# Nanobody substitutions at the surface of an SCP2 domain

An isoleucine on a β-strand marked the centre of the site, with nanobody side chains from CDR1 and CDR3 gathered around it. The target was an SCP2 sterol-binding domain-containing protein from Bacillaceae, and the binder was a 115-residue nanobody. All structures and outcomes were computed rather than measured, with the effect of each substitution inferred from a predicted complex.

Target sequence: MFIVTECMELSLFLNEFNNRFVQNSHLNLLLPNQAIIVNFESNKEKVQVVLTARGLELSNRQQSPADISLGAEPQQFYELLSGKEKLQKLISRQSIICQGKFRYILLLESLFALNIKGEGEEKNA

Starting nanobody: EVQLVESGGGLVQAGESLRLSCAASGSTVNLKRPGWYRQPPGKQREGVAAIINEGDNDYAESVKGRFAISKANAKNTVYLQMNSLRPEDTAVYYCKVAEGFRFYWGQGTQVTVSS

Co-folded model of the target and the binder:
């Protein structure tokens, strides 16, 4: 398939995550007043995400320094963003690189753990 | 740019041992997050062993007590000692390390264990 397929895969995971976040308004209580800039990097793609209480804004241009950076293969990002795997476990297994201030790491861990995909149905995977 | 080259694979009989090596080039820093993975015929790649922290290693349940991961930073090399090999250990073995926010993989080395 096209190179675009790789970009669409990560963006698809992030868009699905964003849709759940927006629909779950209680999660915005986890966020500080200012935007949090998060980098997602794989071997083929870098996506910068601006996280606010209103949702995630995706950019393929790396214009701002990130508050926190994550590095993983696309499969691990899928597992993380769909809630199939916890950030702590991916870190402990050396499957994800996670760097930033500790408070942002804890915030993202909570957000990923609470904004999970589906309610036990395989269709949502 | 980090490049990894595996060696030490081959054909062995069940019960024998092999030692795999993974030599890294293109980086002068310590090997970070080293691990070994394998892909059995017709199956998905699976984790085998990883160095989590100095002196703290993780192993797949099927290889605990038989396999040992180690590294020699001075030689920029990761090792996998495989003892008491079984036919189900037959797979292509890959090493993995991290540099920056990326993971790098070797090309793989074939291990075939005959009964």
């Amino acid at each position: 398939m096209f190179i675009v397929t790789e970009c669409m895969e990560l963006s698809l995971f992030l868009n699905e995550f964003n849709n759940r976040f927006v629909q779950n308004s209680h999660l915005n209580l986890l966020l500080p007043n200012q935007a949090i800039i998060v980098n997602f990097e794989s071997n083929k793609e870098k996506v910068q995400v601006v996280l606010t209480a209103r949702g995630l804004e995706l950019s393929n241009r790396q214009q701002s320094p990130a508050d926190i950076s994550l590095g993983a293969e696309p499969q691990q990002f899928y597992e993380l963003l769909s809630g199939k795997e916890k950030l702590q476990k991916l870190i402990s297994r050396q499957s994800i690189i996670c760097q930033g201030k500790f408070r942002y790491i804890l915030l993202l861990e909570s957000l990923f753990a609470l904004n999970i995909k589906g309610e036990g149905e395989e269709k949502n995977a | 740019e980090v490049q990894l080259v595996e060696s030490g694979g081959g054909l062995v009989q069940a019960g024998e041992s092999l030692r795999l090596s993974c030599a890294a080039s293109g980086s002068t820093v310590n090997l970070k997050r080293p691990g070994w993975y394998r892909q059995p015929p017709g199956k998905q790649r699976e984790g085998v062993a990883a160095i989590i922290n100095e002196g703290d290693n993780d192993y797949a349940e099927s290889v605990k007590g038989r396999f040992a991961i180690s590294k020699a930073n001075a030689k920029n090399t990761v090792y996998l000692q495989m003892n008491s090999l079984r036919p189900e250990d037959t797979a292509v073995y890959y090493c993995k390390v991290a540099e920056g926010f990326r993971f790098y993989w070797g090309q793989g080395t074939q291990v075939t264990v005959s009964s």

Numbering runs sequentially along each chain, without an antibody scheme. In the starting model, binder Arg33, Phe101 and Phe103 converged on that isoleucine, target Ile97. Binder Arg102 formed a salt bridge with target Glu41, touched target Asn43 and hydrogen-bonded to its backbone. Every substitution was made in the binder, and each candidate was compared with the parent sequence, the best design up to that point.

## Arg33Val and Lys96Gln

With valine in place of Arg33 (CDR1) and glutamine in place of Lys96 (CDR3), predicted affinity fell. Arg33 had rested on target Ile97, while Lys96 grazed target Gln94 and Ser95. The candidate could not be placed reliably and was dropped. Valine may have been too short to reach Ile97, although either substitution could have been responsible.

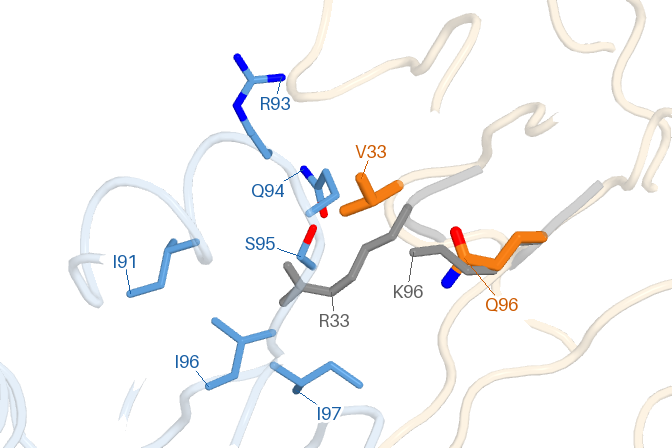
Arg33Val and Lys96Gln are overlaid on the parent's pose near target Gln94, Ser95 and Ile97, with old side chains gray, new ones orange and target residues blue. Here and below, any dashes link polar atoms that lie close in one sampled model; some don't hold up in repeat predictions, and the text doesn't count them.

## Ile52Val, Phe101Leu and Arg102Tyr

A candidate with valine in place of Ile52 (CDR2), leucine in place of Phe101 and tyrosine in place of Arg102 was expected to be a weaker binder. Ile52 had only brushed target Gln94, but Phe101 had covered a patch formed by target Glu41, Ser69, Gly71, Ile97 and Gln99. Tyrosine also lacked the charge for the Glu41 salt bridge. No dependable pose emerged to separate these effects, and the parent sequence was kept.

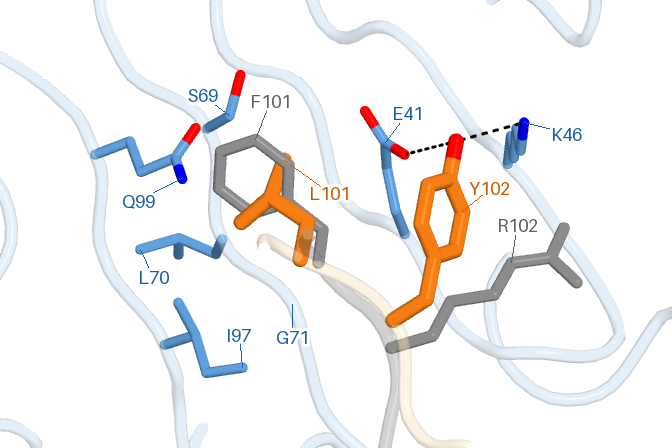
Phe101Leu and Arg102Tyr are shown beside target Glu41, Ser69, Gly71, Ile97 and Gln99.

## Ile51Leu

Leucine in place of Ile51 (CDR2) raised predicted affinity. Where isoleucine had made only glancing contact with target Gln94, the leucine residue hydrogen-bonded to it through its backbone. Since leucine's side chain cannot form such bonds, the gain probably reflected a small repositioning of the main chain. This candidate became the parent sequence.

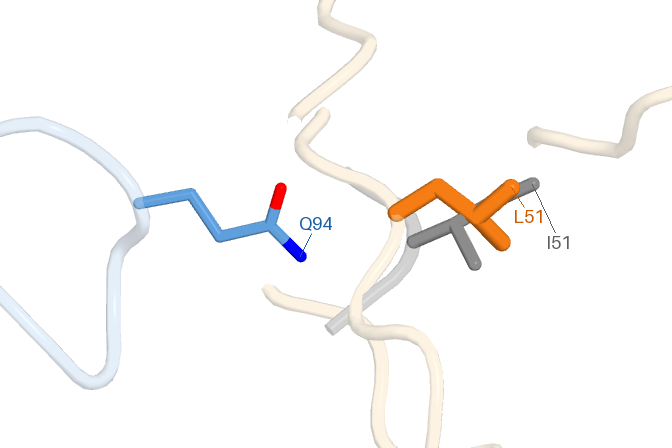
Ile51Leu is shown next to target Gln94.

## Pro34His and Ala98Trp

Histidine in place of Pro34 (CDR1), together with tryptophan in place of Ala98 (CDR3), lowered predicted affinity sharply. Pro34 had skimmed target Gln94, and Ala98 had sat against target Ile97. Either larger ring may have crowded this close approach, but the candidate's position was too uncertain to tell, and both were discarded.

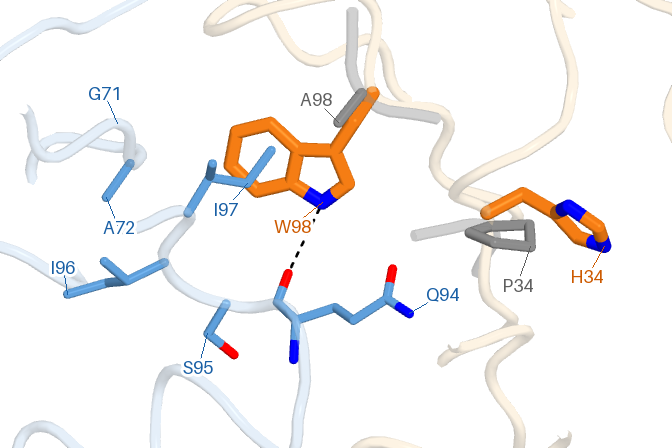
Ala98Trp and Pro34His are shown with target Gly71, Ala72 and Gln94 through Ile97.

## Leu51Gln

Glutamine in place of Leu51 was expected to make a much weaker binder. Leu51 had supplied the backbone hydrogen bond to target Gln94, and no reliable complex was obtained without it. Glutamine has the same backbone groups, so a hydrophobic side chain may have been needed to hold this part of CDR2 in position. Leucine stayed.

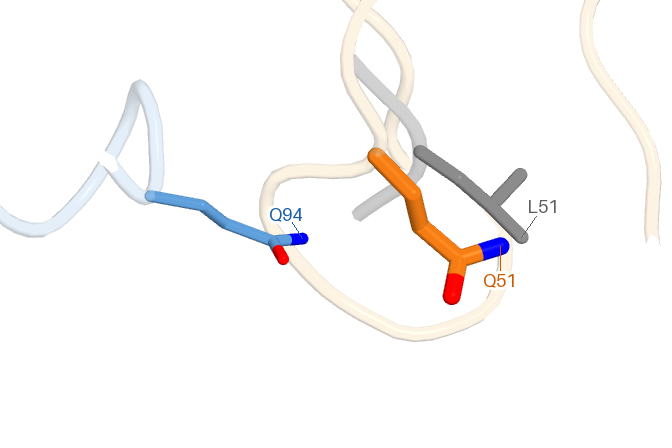
Leu51Gln is overlaid on the parent's pose beside target Gln94.

## Arg102Leu

Predicted affinity dropped steeply with leucine in place of Arg102. The arginine had paired with target Glu41, whereas leucine could offer the carboxylate neither a charge nor a hydrogen bond, and the model settled on no clear pose. This lone substitution pointed to the salt bridge as an anchor, and arginine was retained.

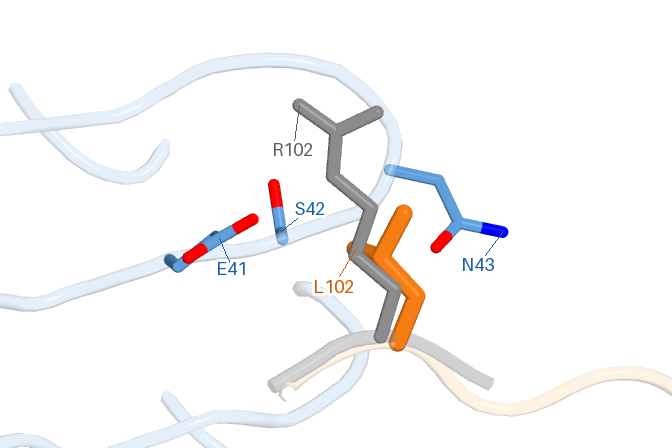
Arg102Leu is shown near target Glu41, Ser42 and Asn43.

## Phe101Glu

The candidate with glutamate in place of Phe101 was expected to bind far more weakly. The phenyl ring had lain across target Ser69, Gly71 and Ile97, reaching Glu41 and Gln99 as well. A carboxylate there would be costly to strip of water and could be repelled by Glu41. The candidate had no trustworthy pose and was set aside.

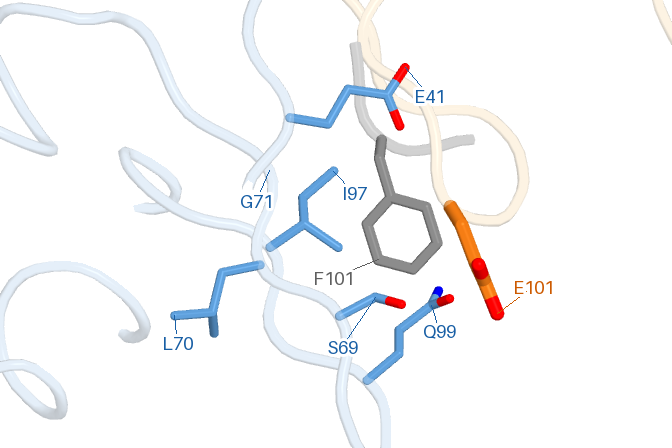
Phe101Glu is shown against target Glu41, Ser69, Leu70, Gly71, Ile97 and Gln99.

## Phe101Lys

Lysine in place of Phe101 also brought a large fall in predicted affinity. Although lysine might in principle have paired with target Glu41, no credible arrangement replaced the ring's packing. The poor showing of both charges suggested that the patch around target Gly71 and Ile97 preferred nonpolar cover. Phenylalanine remained.

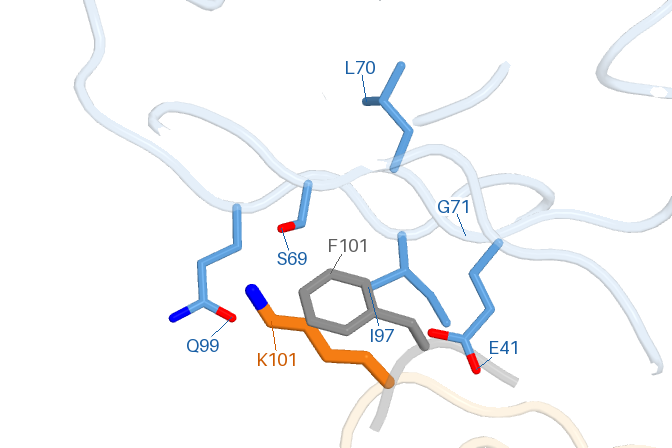
Phe101Lys is overlaid on the parent's pose among target Glu41, Ser69, Gly71, Ile97 and Gln99.

## Gly100Pro

With proline in place of Gly100 (CDR3), the nanobody was expected to be a much weaker binder. Glycine had made only marginal contact with target Ile97, so lost packing hardly explained the result. Proline restricts backbone angles and may have distorted the loop leading into binder residues 101 to 103. The pose was unresolved, and glycine was kept.

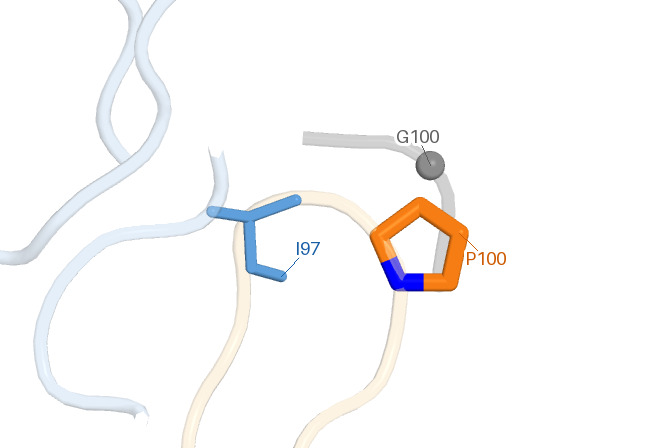
Gly100Pro is shown beside target Ile97.

## Asp58Asn and Phe101Tyr

Asparagine in place of Asp58 (CDR2) and tyrosine in place of Phe101 together reduced predicted affinity greatly. Asp58 had no persistent contact with the target, which cast suspicion on the tyrosine without proving it responsible. Its added hydroxyl may have fitted poorly on the patch around target Gly71. The candidate lacked a convincing pose and was not carried forward.

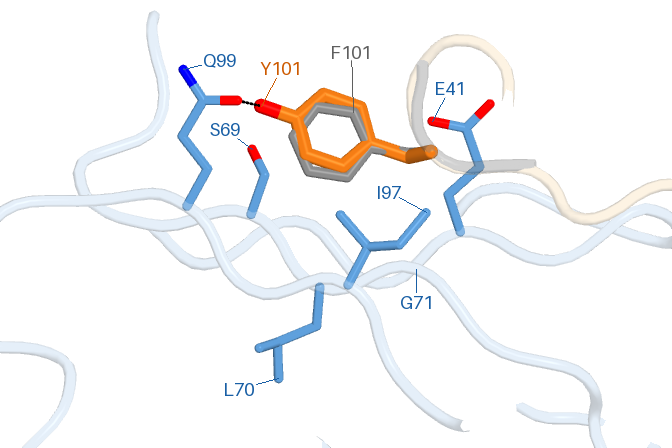
Phe101Tyr is shown with target Glu41, Ser69, Leu70, Gly71, Ile97 and Gln99.

## Ile52Lys and Phe101Met

Predicted affinity rose with lysine in place of Ile52 and methionine in place of Phe101. Methionine kept all of the ring's target partners and added Leu70, perhaps because its flexible, nonpolar chain followed the strand surface more closely. Lysine still only grazed target Gln94 but now also brushed Ser92, in a target helix. Neither substitution was tested alone, and both entered the parent sequence.

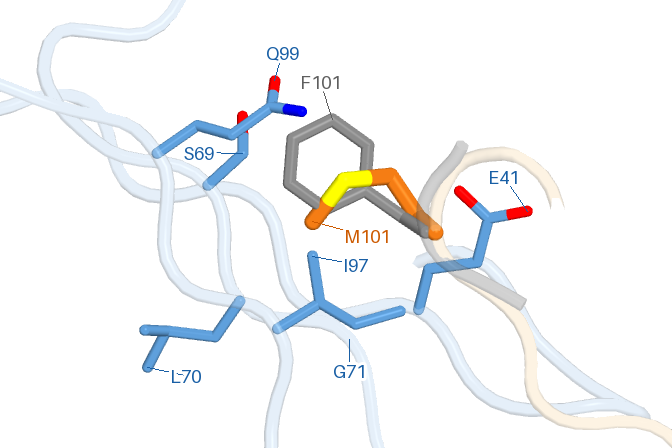
Phe101Met is shown against target Glu41, Ser69, Leu70, Gly71, Ile97 and Gln99.

## Ala50Leu and Lys96Gly

Leucine in place of Ala50 (CDR2), combined with glycine in place of Lys96, was expected to weaken binding severely. Both original residues had lain at the fringe of target Gln94, and these faint contacts did not account for the loss of a defined pose. Leucine may have crowded Gln94, or glycine may have loosened the base of CDR3. Neither was adopted.

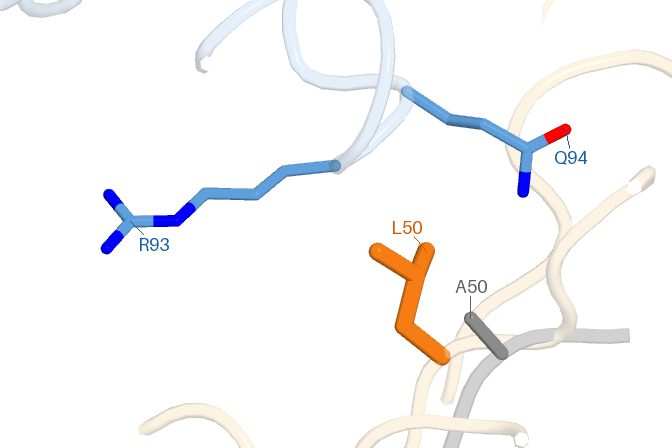
Ala50Leu is shown near target Arg93 and Gln94.

## Arg33Tyr and Asp56Ile

Tyrosine in place of Arg33 and isoleucine in place of Asp56 (CDR2) gave a candidate expected to be a stronger binder. Tyrosine lay against target Gln94 and Ile97, as arginine had in the parent sequence, but offered a rigid, uncharged face that may have suited them better. Position 56 made no lasting target contact before or after, though an indirect contribution could not be excluded.

Elsewhere, binder Lys52 now packed against target Gln94, and binder Trp105 gained a hydrogen bond to target Glu73. Both substitutions were carried forward.

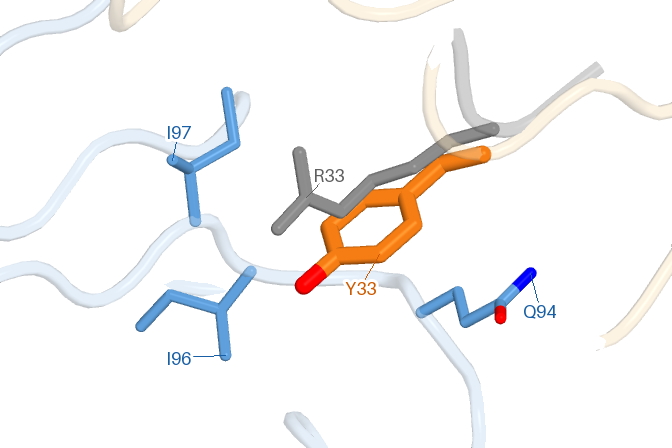
Arg33Tyr is shown beside target Gln94, Ile96 and Ile97.

## Lys52Gln and Lys96Tyr

A large drop in predicted affinity followed when glutamine was put in place of Lys52 and tyrosine in place of Lys96. In the parent sequence, Lys52 hydrogen-bonded to the backbone of target Ser92 and lay along Gln94, while Lys96 had no consistent partner. The shorter glutamine may have fallen short of Ser92, or tyrosine may have been too bulky. With no reliable pose to decide between these readings, both lysines were kept.

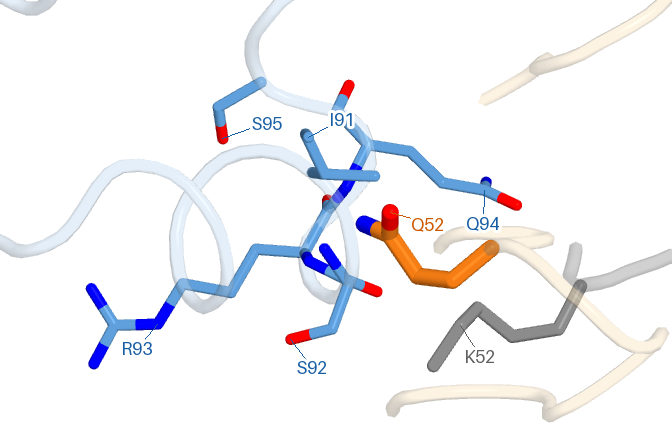
Lys52Gln is overlaid on the parent's pose near target Ile91 through Ser95.

## Leu51Gly and Lys52Pro

The candidate carrying glycine in place of Leu51 and proline in place of Lys52 was expected to be a weaker binder. The backbone hydrogen bond from position 51 to target Gln94 dwindled to a faint touch, and proline kept neither of lysine's contacts with target Ser92 and Gln94. CDR2 thus appeared to lose most of its hold on the target, and the parent sequence stood.

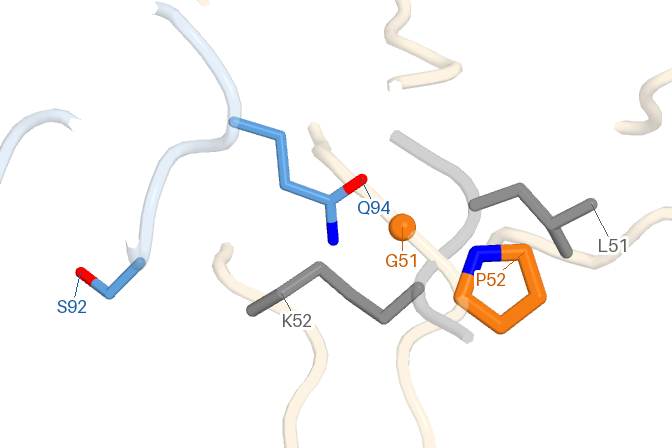
Lys52Pro and Leu51Gly are shown with target Ser92 and Gln94.

## Leu51Ile, Lys96Arg and Glu99Gln

Isoleucine in place of Leu51, arginine in place of Lys96 and glutamine in place of Glu99 (CDR3) together increased predicted affinity. Arg96 formed a hydrogen bond to the backbone of target Gln94, which lysine had not, plausibly through the longer reach of its guanidinium group. The restored Ile51 kept the backbone hydrogen bond to Gln94, so that bond did not require leucine in this setting. Binder position 99 remained without a steady partner.

The arginine contact was the most visible difference, but its contribution was not isolated. All three substitutions passed into the parent sequence.

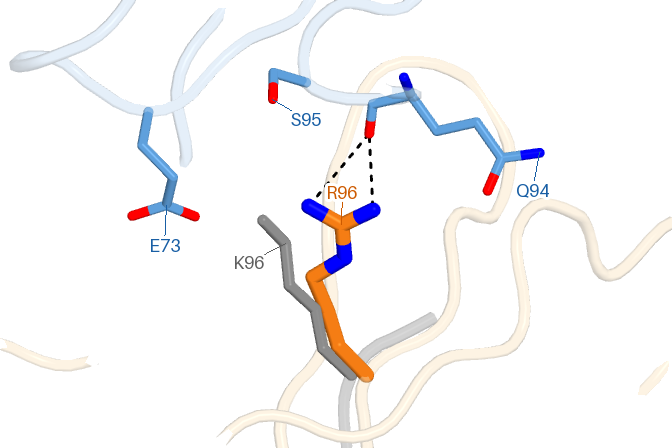
Lys96Arg is shown near target Glu73, Gln94 and Ser95.

## Arg102Tyr and Phe103Asn

With tyrosine in place of Arg102 and asparagine in place of Phe103, predicted affinity fell a long way. Arg102 had touched target Asn43 and formed the Glu41 salt bridge, and Phe103 had nestled against target Ala72, Ser95, Ile96 and Ile97. The candidate gave up both a charge pair and a hydrophobic ring, either of which could explain its ill-defined pose. It was discarded.

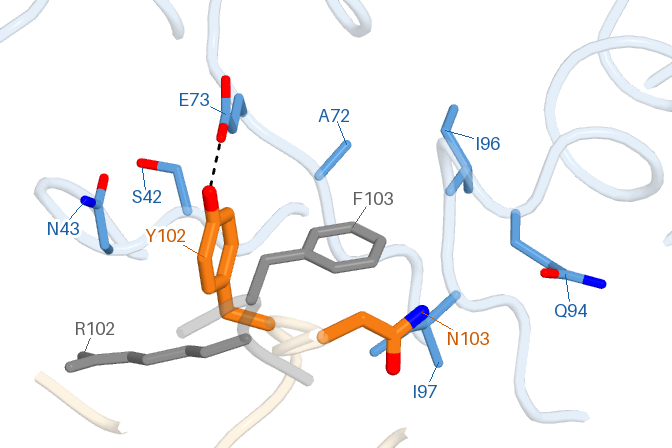
Phe103Asn and Arg102Tyr are shown with target Asn43, Ala72, Gln94, Ile96 and Ile97.

## The final design

The best design overall was the candidate that introduced Arg96. It had a confidently modelled interface and was expected to be a far stronger binder than the starting nanobody, from which it differed by Tyr33, Lys52, Ile56, Arg96, Gln99 and Met101.

Final nanobody: EVQLVESGGGLVQAGESLRLSCAASGSTVNLKYPGWYRQPPGKQREGVAAIKNEGINDYAESVKGRFAISKANAKNTVYLQMNSLRPEDTAVYYCRVAQGMRFYWGQGTQVTVSS

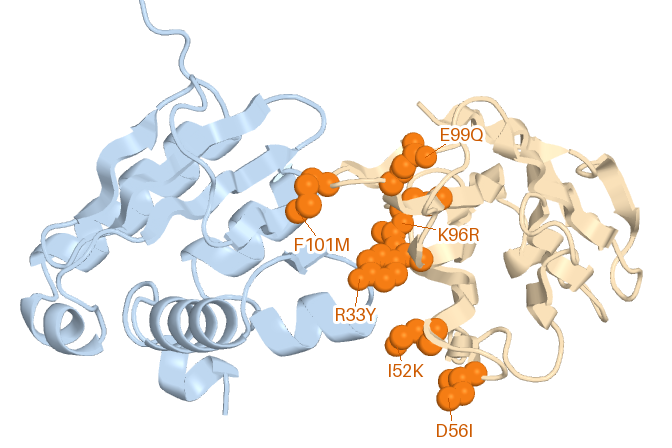
The whole final complex is shown with the target in pale blue, the binder in pale orange and the side chains that differ from the start as orange spheres.

## What the target wants from a binder

The predictions favored uncharged packing around target Ile97, provided by binder Tyr33, a small Ala98, Met101 and Phe103. At binder position 101, methionine or phenylalanine suited the strand surface around target Gly71, and next to it Arg102 supplied a positive partner for target Glu41.

Around target Ser92 and Gln94, the models favored hydrogen bonds. Long, basic side chains at binder positions 52 and 96 reached the target backbone, while leucine or isoleucine at 51 supported a bond from the binder's own main chain. Binder Ile56 and Gln99 had no demonstrated role.

The clearest features to avoid, each tested alone, were a charge at binder position 101, leucine at 102, proline at 100 and glutamine at 51. Larger residues at 34, 50 and 98, leucine or tyrosine at 101, and asparagine at 103 were also disfavored in the predictions, although only in combination with other substitutions.